# Designing a minibinder against a glyoxalase-family domain

The target is a glyoxalase/fosfomycin resistance/dioxygenase domain-containing protein.

Target sequence: MQADVFHLAYPIKDKEDTRLFYRDILGCSVGREAKNWIDFNFFGHQLSFHIRPDAFTGPSVTNDVDGKKVPVRHFGAVLDWQDWHVLRDRLVEFNIEFVIKPYIRFKGETGEQATMFFLDPSGNALEFKSFKDRSQIFAP

Starting binder: LKKLFKLLRKIVAKIVKKIKKKALKKNGGNKDSPKYQAVKQAAEHLGLLANRLIREAQEAAAQ

Backbone model:
Amino acid sequence: MQADVFHLAYPIKDKEDTRLFYRDILGCSVGREAKNWIDFNFFGHQLSFHIRPDAFTGPSVTNDVDGKKVPVRHFGAVLDWQDWHVLRDRLVEFNIEFVIKPYIRFKGETGEQATMFFLDPSGNALEFKSFKDRSQIFAP
Amino acid sequence: LKKLFKLLRKIVAKIVKKIKKKALKKNGGNKDSPKYQAVKQAAEHLGLLANRLIREAQEAAAQ
Repeated sequence: MQADVFHLAYPIKDKEDTRLFYRDILGCSVGREAKNWIDFNFFGHQLSFHIRPDAFTGPSVTNDVDGKKVPVRHFGAVLDWQDWHVLRDRLVEFNIEFVIKPYIRFKGETGEQATMFFLDPSGNALEFKSFKDRSQIFAP
Repeated sequence: LKKLFKLLRKIVAKIVKKIKKKALKKNGGNKDSPKYQAVKQAAEHLGLLANRLIREAQEAAAQ
């Protein structure tokens, strides 16, 4: 059994900041919306946000990744190589602050992959990855 | 015009960054300070709005 669309829900601090970021910077169309929540078409998947500023009152839990403190809780997508670079260029054009600046891991090797990490307006962490050879996404 | 819009985005980003750095310093480096968080949130909101407006102006100029 294989799912067609992934569903994910996260809290946010402010609906309009989130709309500006996901719709106008990331290019995600808005789905359904109500007073306390908003959905996006997140690269073909359903991302549901609920307005809960109280979810952001504690310290962030992080791991060390490539010398950076990266939030344990993060989400994103594995994009094809070309789309990853298009998104990277758009984020740079909008002067997005990266937690991990866009770079290529294992360049010229098996498992060559691109990655970048940044935060949304609420402090939710996003990671976008791409594999030069897509057969490597689930390789052991 | 393309060069000017790119410069404007960089200026906006620099101003937002300066405001956040100054606010953090005024609050003793405490990222949990309510005063710091309020200023940070406002500065980031203004940055998002500016990026939207710059993009719209850039698109209109290209027509």

All structures and binding outcomes here are computed, not measured, and reflect how a model judges each variant's interface.

## Proline in place of Arg9, methionine in place of Arg55

The binder's Arg9 lies against target Glu93 and Phe94, with a salt bridge to Glu93 and a backbone hydrogen bond to Asn95. Its Arg55 pairs with target Asp24, near the like-charged Arg90. With proline and methionine there, the design is predicted to associate less readily, so the starting binder remains the working design. No reliable pose emerges. Proline may disrupt the first helix, though neither change is isolated.

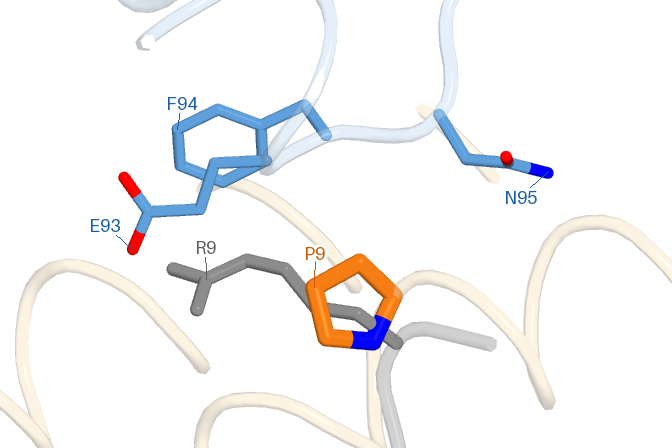
Proline (orange) in place of Arg9 (gray), with target Glu93, Phe94 and Asn95 (blue). Here and below, any dashes link polar atoms that lie close in one sampled model; a bond that most other predictions lack is treated as absent in the text.

## Leucine in place of Arg55

Leucine removes the binder's charge near target Asp24 and Arg90. Predicted affinity improves greatly, and this becomes the working design. Leu55 rests on target Phe94, suggesting that a hydrophobic contact, free of repulsion from Arg90, outweighs the lost salt bridge.

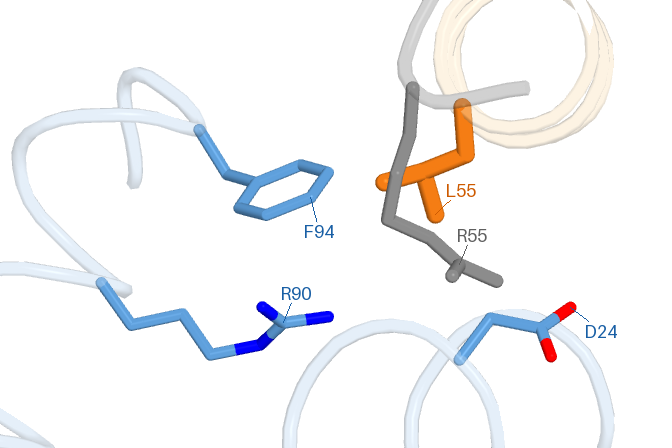
Leucine in place of Arg55, with target Asp24, Arg90 and Phe94.

## Glutamate in place of Lys25

The binder's Lys25, on the first helix, makes no lasting target contact. With glutamate there, it is expected to bind about as strongly, and the change is dropped. Glutamate finds no partner either, which probably explains the indifference.

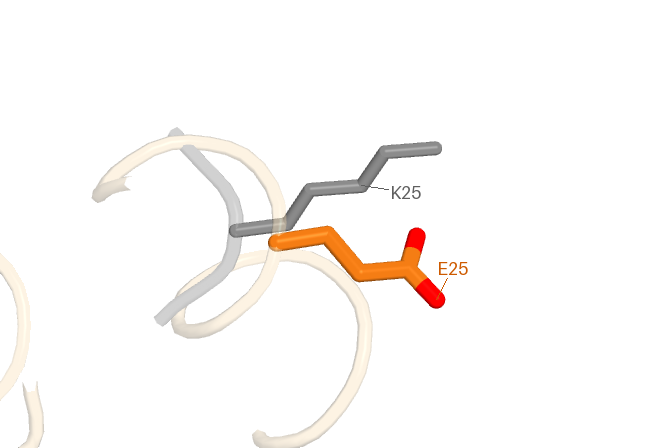
Glutamate in place of Lys25, with no target residue near enough to show.

## Arginine in place of Lys6, methionine in place of Leu49

Binder Lys6 grazes target Glu93, and binder Leu49 meets target Leu20. Owing to these changes, the modelled complex strengthens, and both are kept. The new residues make the same contacts as the old, leaving the gain unexplained.

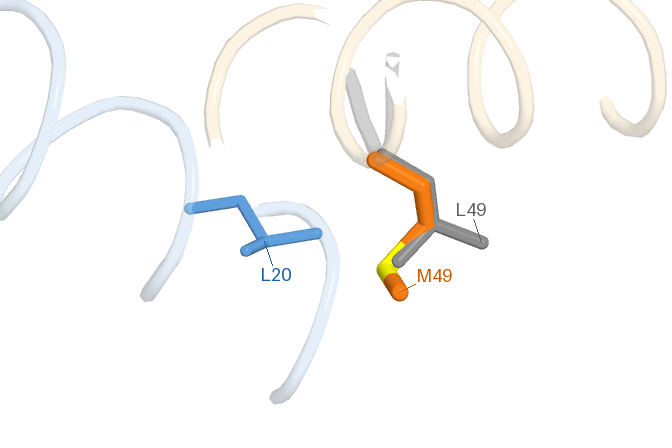
Methionine in place of Leu49, with target Leu20.

## Aspartate in place of Arg9

Binder Arg9 engages target Glu93, Phe94 and Asn95. With aspartate, the predicted interface is far less stable, so arginine stays. The model cannot place this design confidently; the short, acidic side chain probably repels Glu93 and gives up packing.

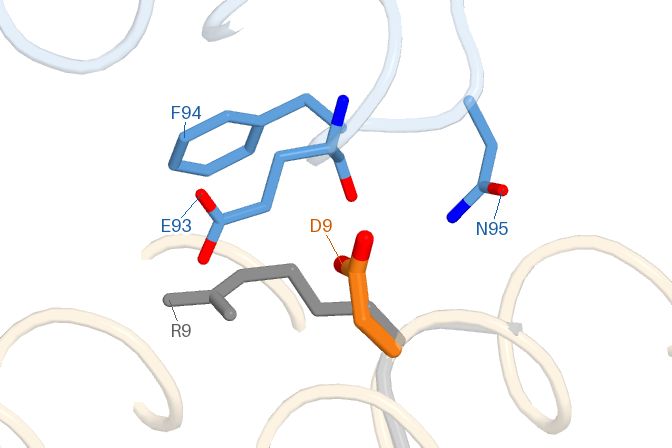
Aspartate in place of Arg9, overlaid on the earlier pose, with target Glu93, Phe94 and Asn95.

## Serine in place of Lys10, phenylalanine in place of Leu48

Binder Lys10 brushes target Asn95, while Leu48, on the second helix, nestles among target Asp17, Leu20, Phe21 and Pro121. The doubly changed design is predicted to associate far less readily and is set aside. Its pose is uncertain. The ring may crowd leucine's pocket, although serine could also weaken the first helix.

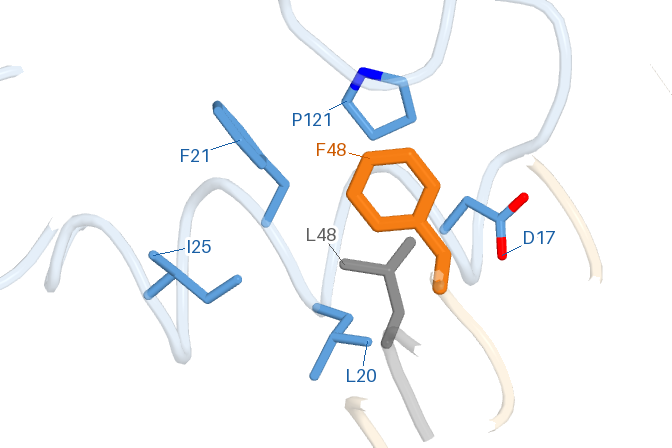
Phenylalanine in place of Leu48, with target Asp17, Leu20, Phe21, Ile25 and Pro121.

## Asparagine in place of Arg9, tryptophan in place of Arg52

Both binder arginines form salt bridges: Arg9 with target Glu93, and Arg52 with target Asp24, beside Leu20 and Arg23. For this design, computed affinity declines sharply, and neither change is kept. There is no dependable pose, but losing both bridges is a plausible cause.

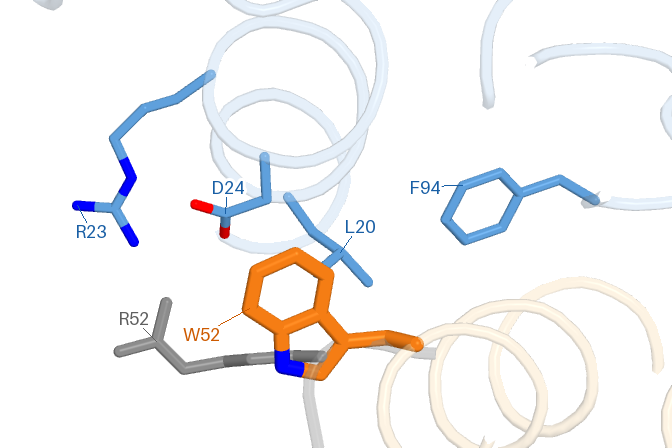
Tryptophan in place of Arg52, with target Leu20, Arg23, Asp24 and Phe94.

## Valine in place of Arg9, arginine in place of Leu55

Binder Arg9 holds target Glu93 through Asn95, and binder Leu55 now touches target Asp24 and Phe94. With valine and arginine, the design is expected to bind far less strongly and is discarded. No trustworthy pose results. Both changes may cost something, since one removes a salt bridge and the other undoes an earlier gain.

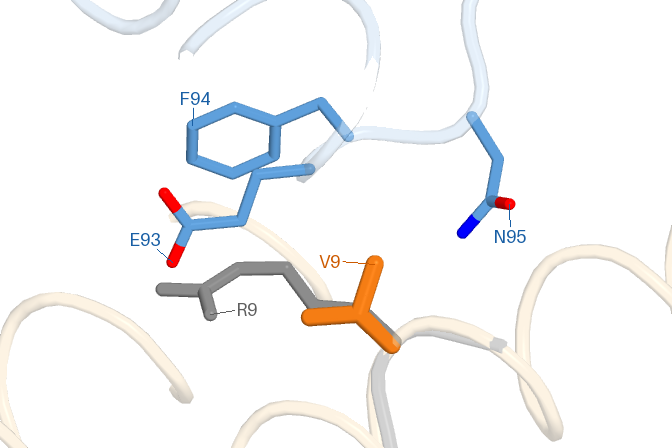
Valine in place of Arg9, with target Glu93, Phe94 and Asn95.

## Methionine in place of Ala13, lysine in place of Leu48

Binder Ala13 sits against target Asn95, and binder Leu48 fills the pocket by target Phe21. Owing to the two changes, the modelled complex weakens greatly, and both are dropped. The binder's placement is unresolved. Lysine may bury a charge, or methionine may need more room than alanine leaves.

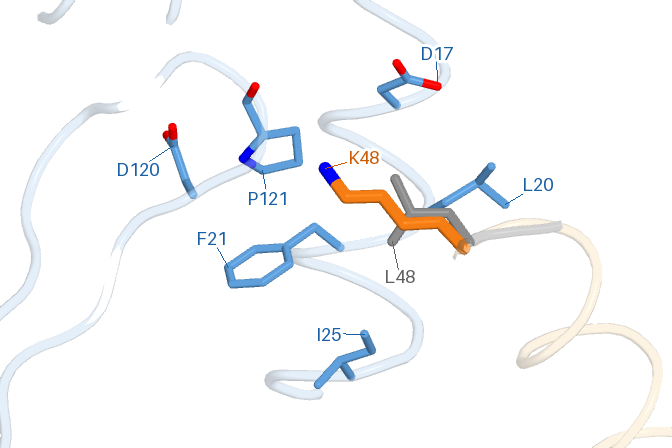
Lysine in place of Leu48, overlaid on the earlier pose, with target Asp17, Leu20, Phe21, Ile25, Asp120 and Pro121.

## Glutamate in place of Lys17, methionine in place of Gln41

Binder Lys17 forms a salt bridge with target Glu97, and binder Gln41 skims target Lys13. After both changes, the predicted interface is less stable, so the working design stands. The new Glu17 sits near Glu97, making repulsion a likely contributor. Binder Met41 finds no consistent partner, and Met49 loses target Leu20.

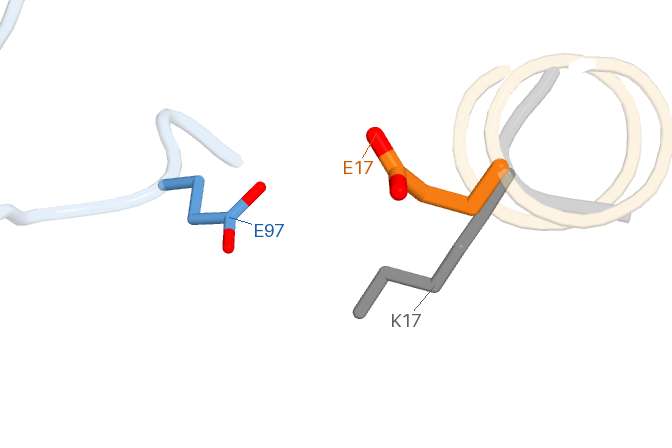
Glutamate in place of Lys17, with target Glu97.

## Glutamine in place of Glu44, tyrosine in place of Gly47

On the binder's second helix, Glu44 just reaches target Pro121, and Gly47 has no persistent contact. With glutamine and tyrosine, the binder is predicted to associate more readily and becomes the working design. Gln44 hydrogen-bonds to the backbone of Pro121, while Tyr47 leans on target Ile25 and hydrogen-bonds to the backbone of Phe94. Either change, or both, could account for the gain.

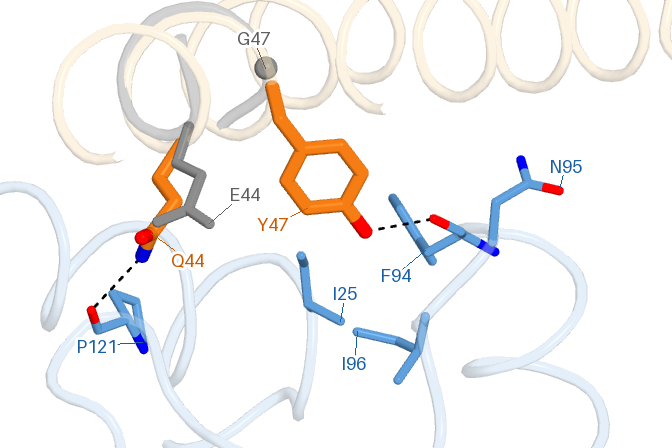
Glutamine in place of Glu44 and tyrosine in place of Gly47, with target Ile25, Phe94, Asn95, Ile96 and Pro121.

## Lysine in place of Met49

Binder Met49 lies against target Leu20. With lysine, predicted affinity holds roughly steady, and methionine stays. Lysine keeps that contact, probably through its hydrocarbon stem, and binder Arg52 adds packing against target Asp24.

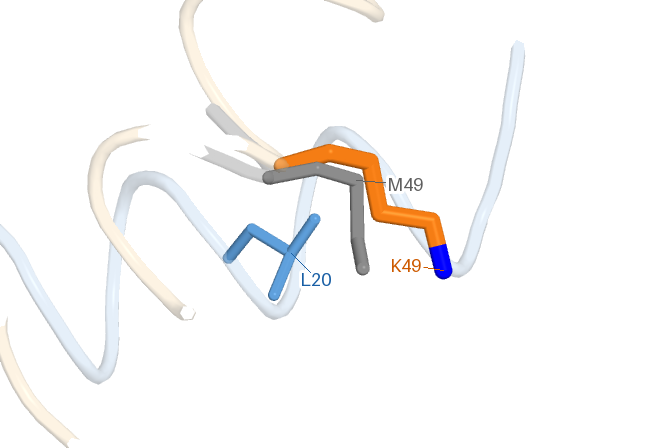
Lysine in place of Met49, with target Leu20.

## Arginine in place of Leu48

Binder Leu48 contacts target Asp17, Leu20, Phe21 and Pro121. With arginine, the design is expected to bind far less strongly, so leucine stays. Arginine forms a salt bridge with Asp17, and binder Tyr47 gains contacts with target Phe94 and Asn95 but leaves Ile25. Binder Arg9 and Gln44 lose their backbone hydrogen bonds, suggesting that the longer side chain shifts the whole interface.

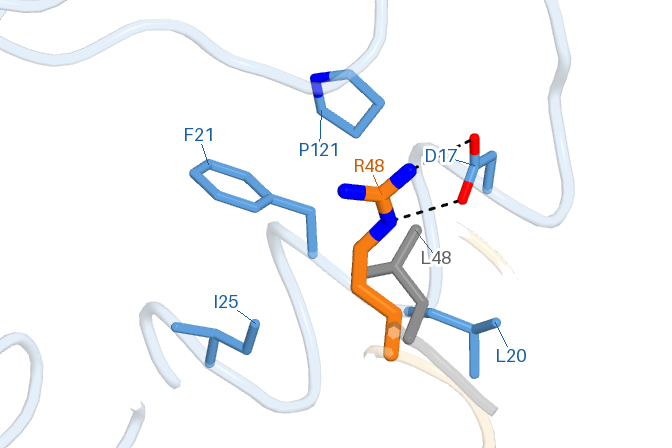
Arginine in place of Leu48, with target Asp17, Leu20, Phe21, Ile25 and Pro121.

## Lysine in place of Arg6, isoleucine in place of Leu55

Binder Arg6 only grazes target Glu93, while binder Leu55 meets target Asp24 and Phe94. With these changes, the modelled complex stays about as strong, and neither is adopted. The contacts persist, as fits two chemically conservative swaps.

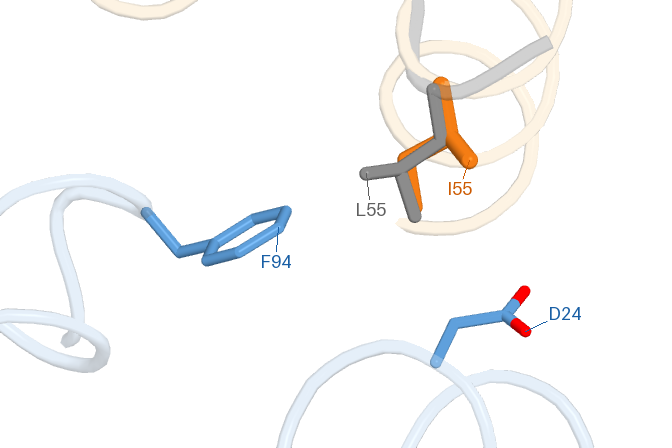
Isoleucine in place of Leu55, with target Asp24 and Phe94.

## Leucine in place of Asn51

Binder Asn51 rests on target Phe94. With leucine, the predicted interface is far less stable, so asparagine stays. Leucine also reaches target Ile25, and binder Arg6 settles on target Glu93. However, binder Tyr47 loses Ile25, and Arg9 and Gln44 lose their backbone hydrogen bonds. Leucine may compete with tyrosine for space.

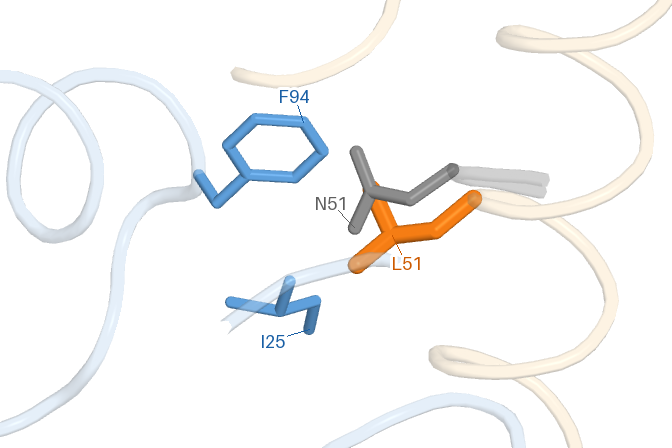
Leucine in place of Asn51, with target Ile25 and Phe94.

## Phenylalanine in place of Leu48

Binder Leu48, in its pocket by target Phe21, is the only residue changed. Computed affinity declines steeply, and phenylalanine is rejected. The ring keeps leucine's contacts and adds target Ile25, which binder Tyr47 loses, while binder Lys20 loses its salt bridge to target Glu97. The extra bulk probably pushes the binder out of position.

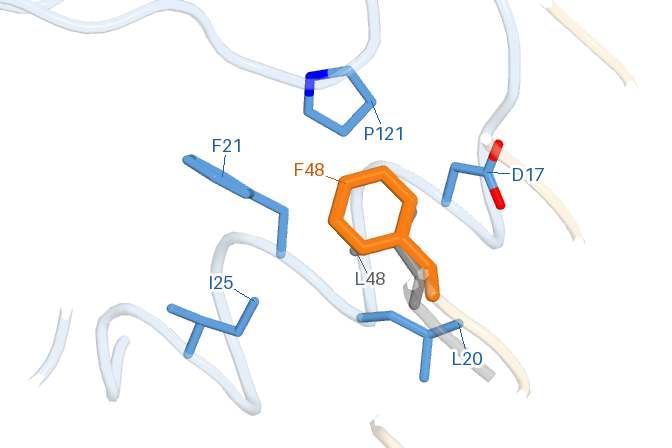
Phenylalanine in place of Leu48, with target Asp17, Leu20, Phe21, Ile25 and Pro121.

## The final design and what the predictions favor

The best design carries Arg6, Gln44, Tyr47, Met49 and Leu55, and is predicted to bind far better than the start, through a confidently modelled interface.

Final binder: LKKLFRLLRKIVAKIVKKIKKKALKKNGGNKDSPKYQAVKQAAQHLYLMANRLILEAQEAAAQ

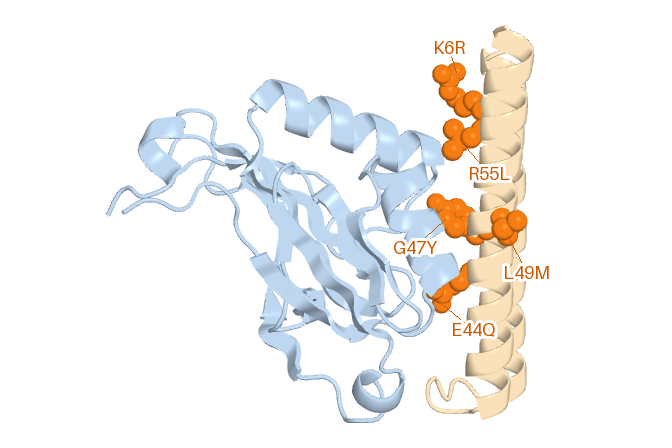
The final complex, with the target pale blue, the binder pale orange and the changed side chains as orange spheres.

On the binder's second helix, the predictions favor leucine at 48, in the pocket by target Phe21, and asparagine at 51 with leucine or isoleucine at 55, against target Phe94. Glutamine at 44 and tyrosine at 47 help as a pair, hydrogen-bonding to the target's backbone. Position 49 accepts methionine or lysine.

They also favor positive binder residues facing the target's acids: Arg9 at Glu93 most clearly and, on less direct evidence, Lys17 and Lys20 at Glu97 and Arg52 at Asp24. They argue against acids at binder positions 9 and probably 17, arginine at 55, bulky or positively charged residues at 48, and leucine at 51. At 48 and 51, new contacts appear not to repay those lost elsewhere.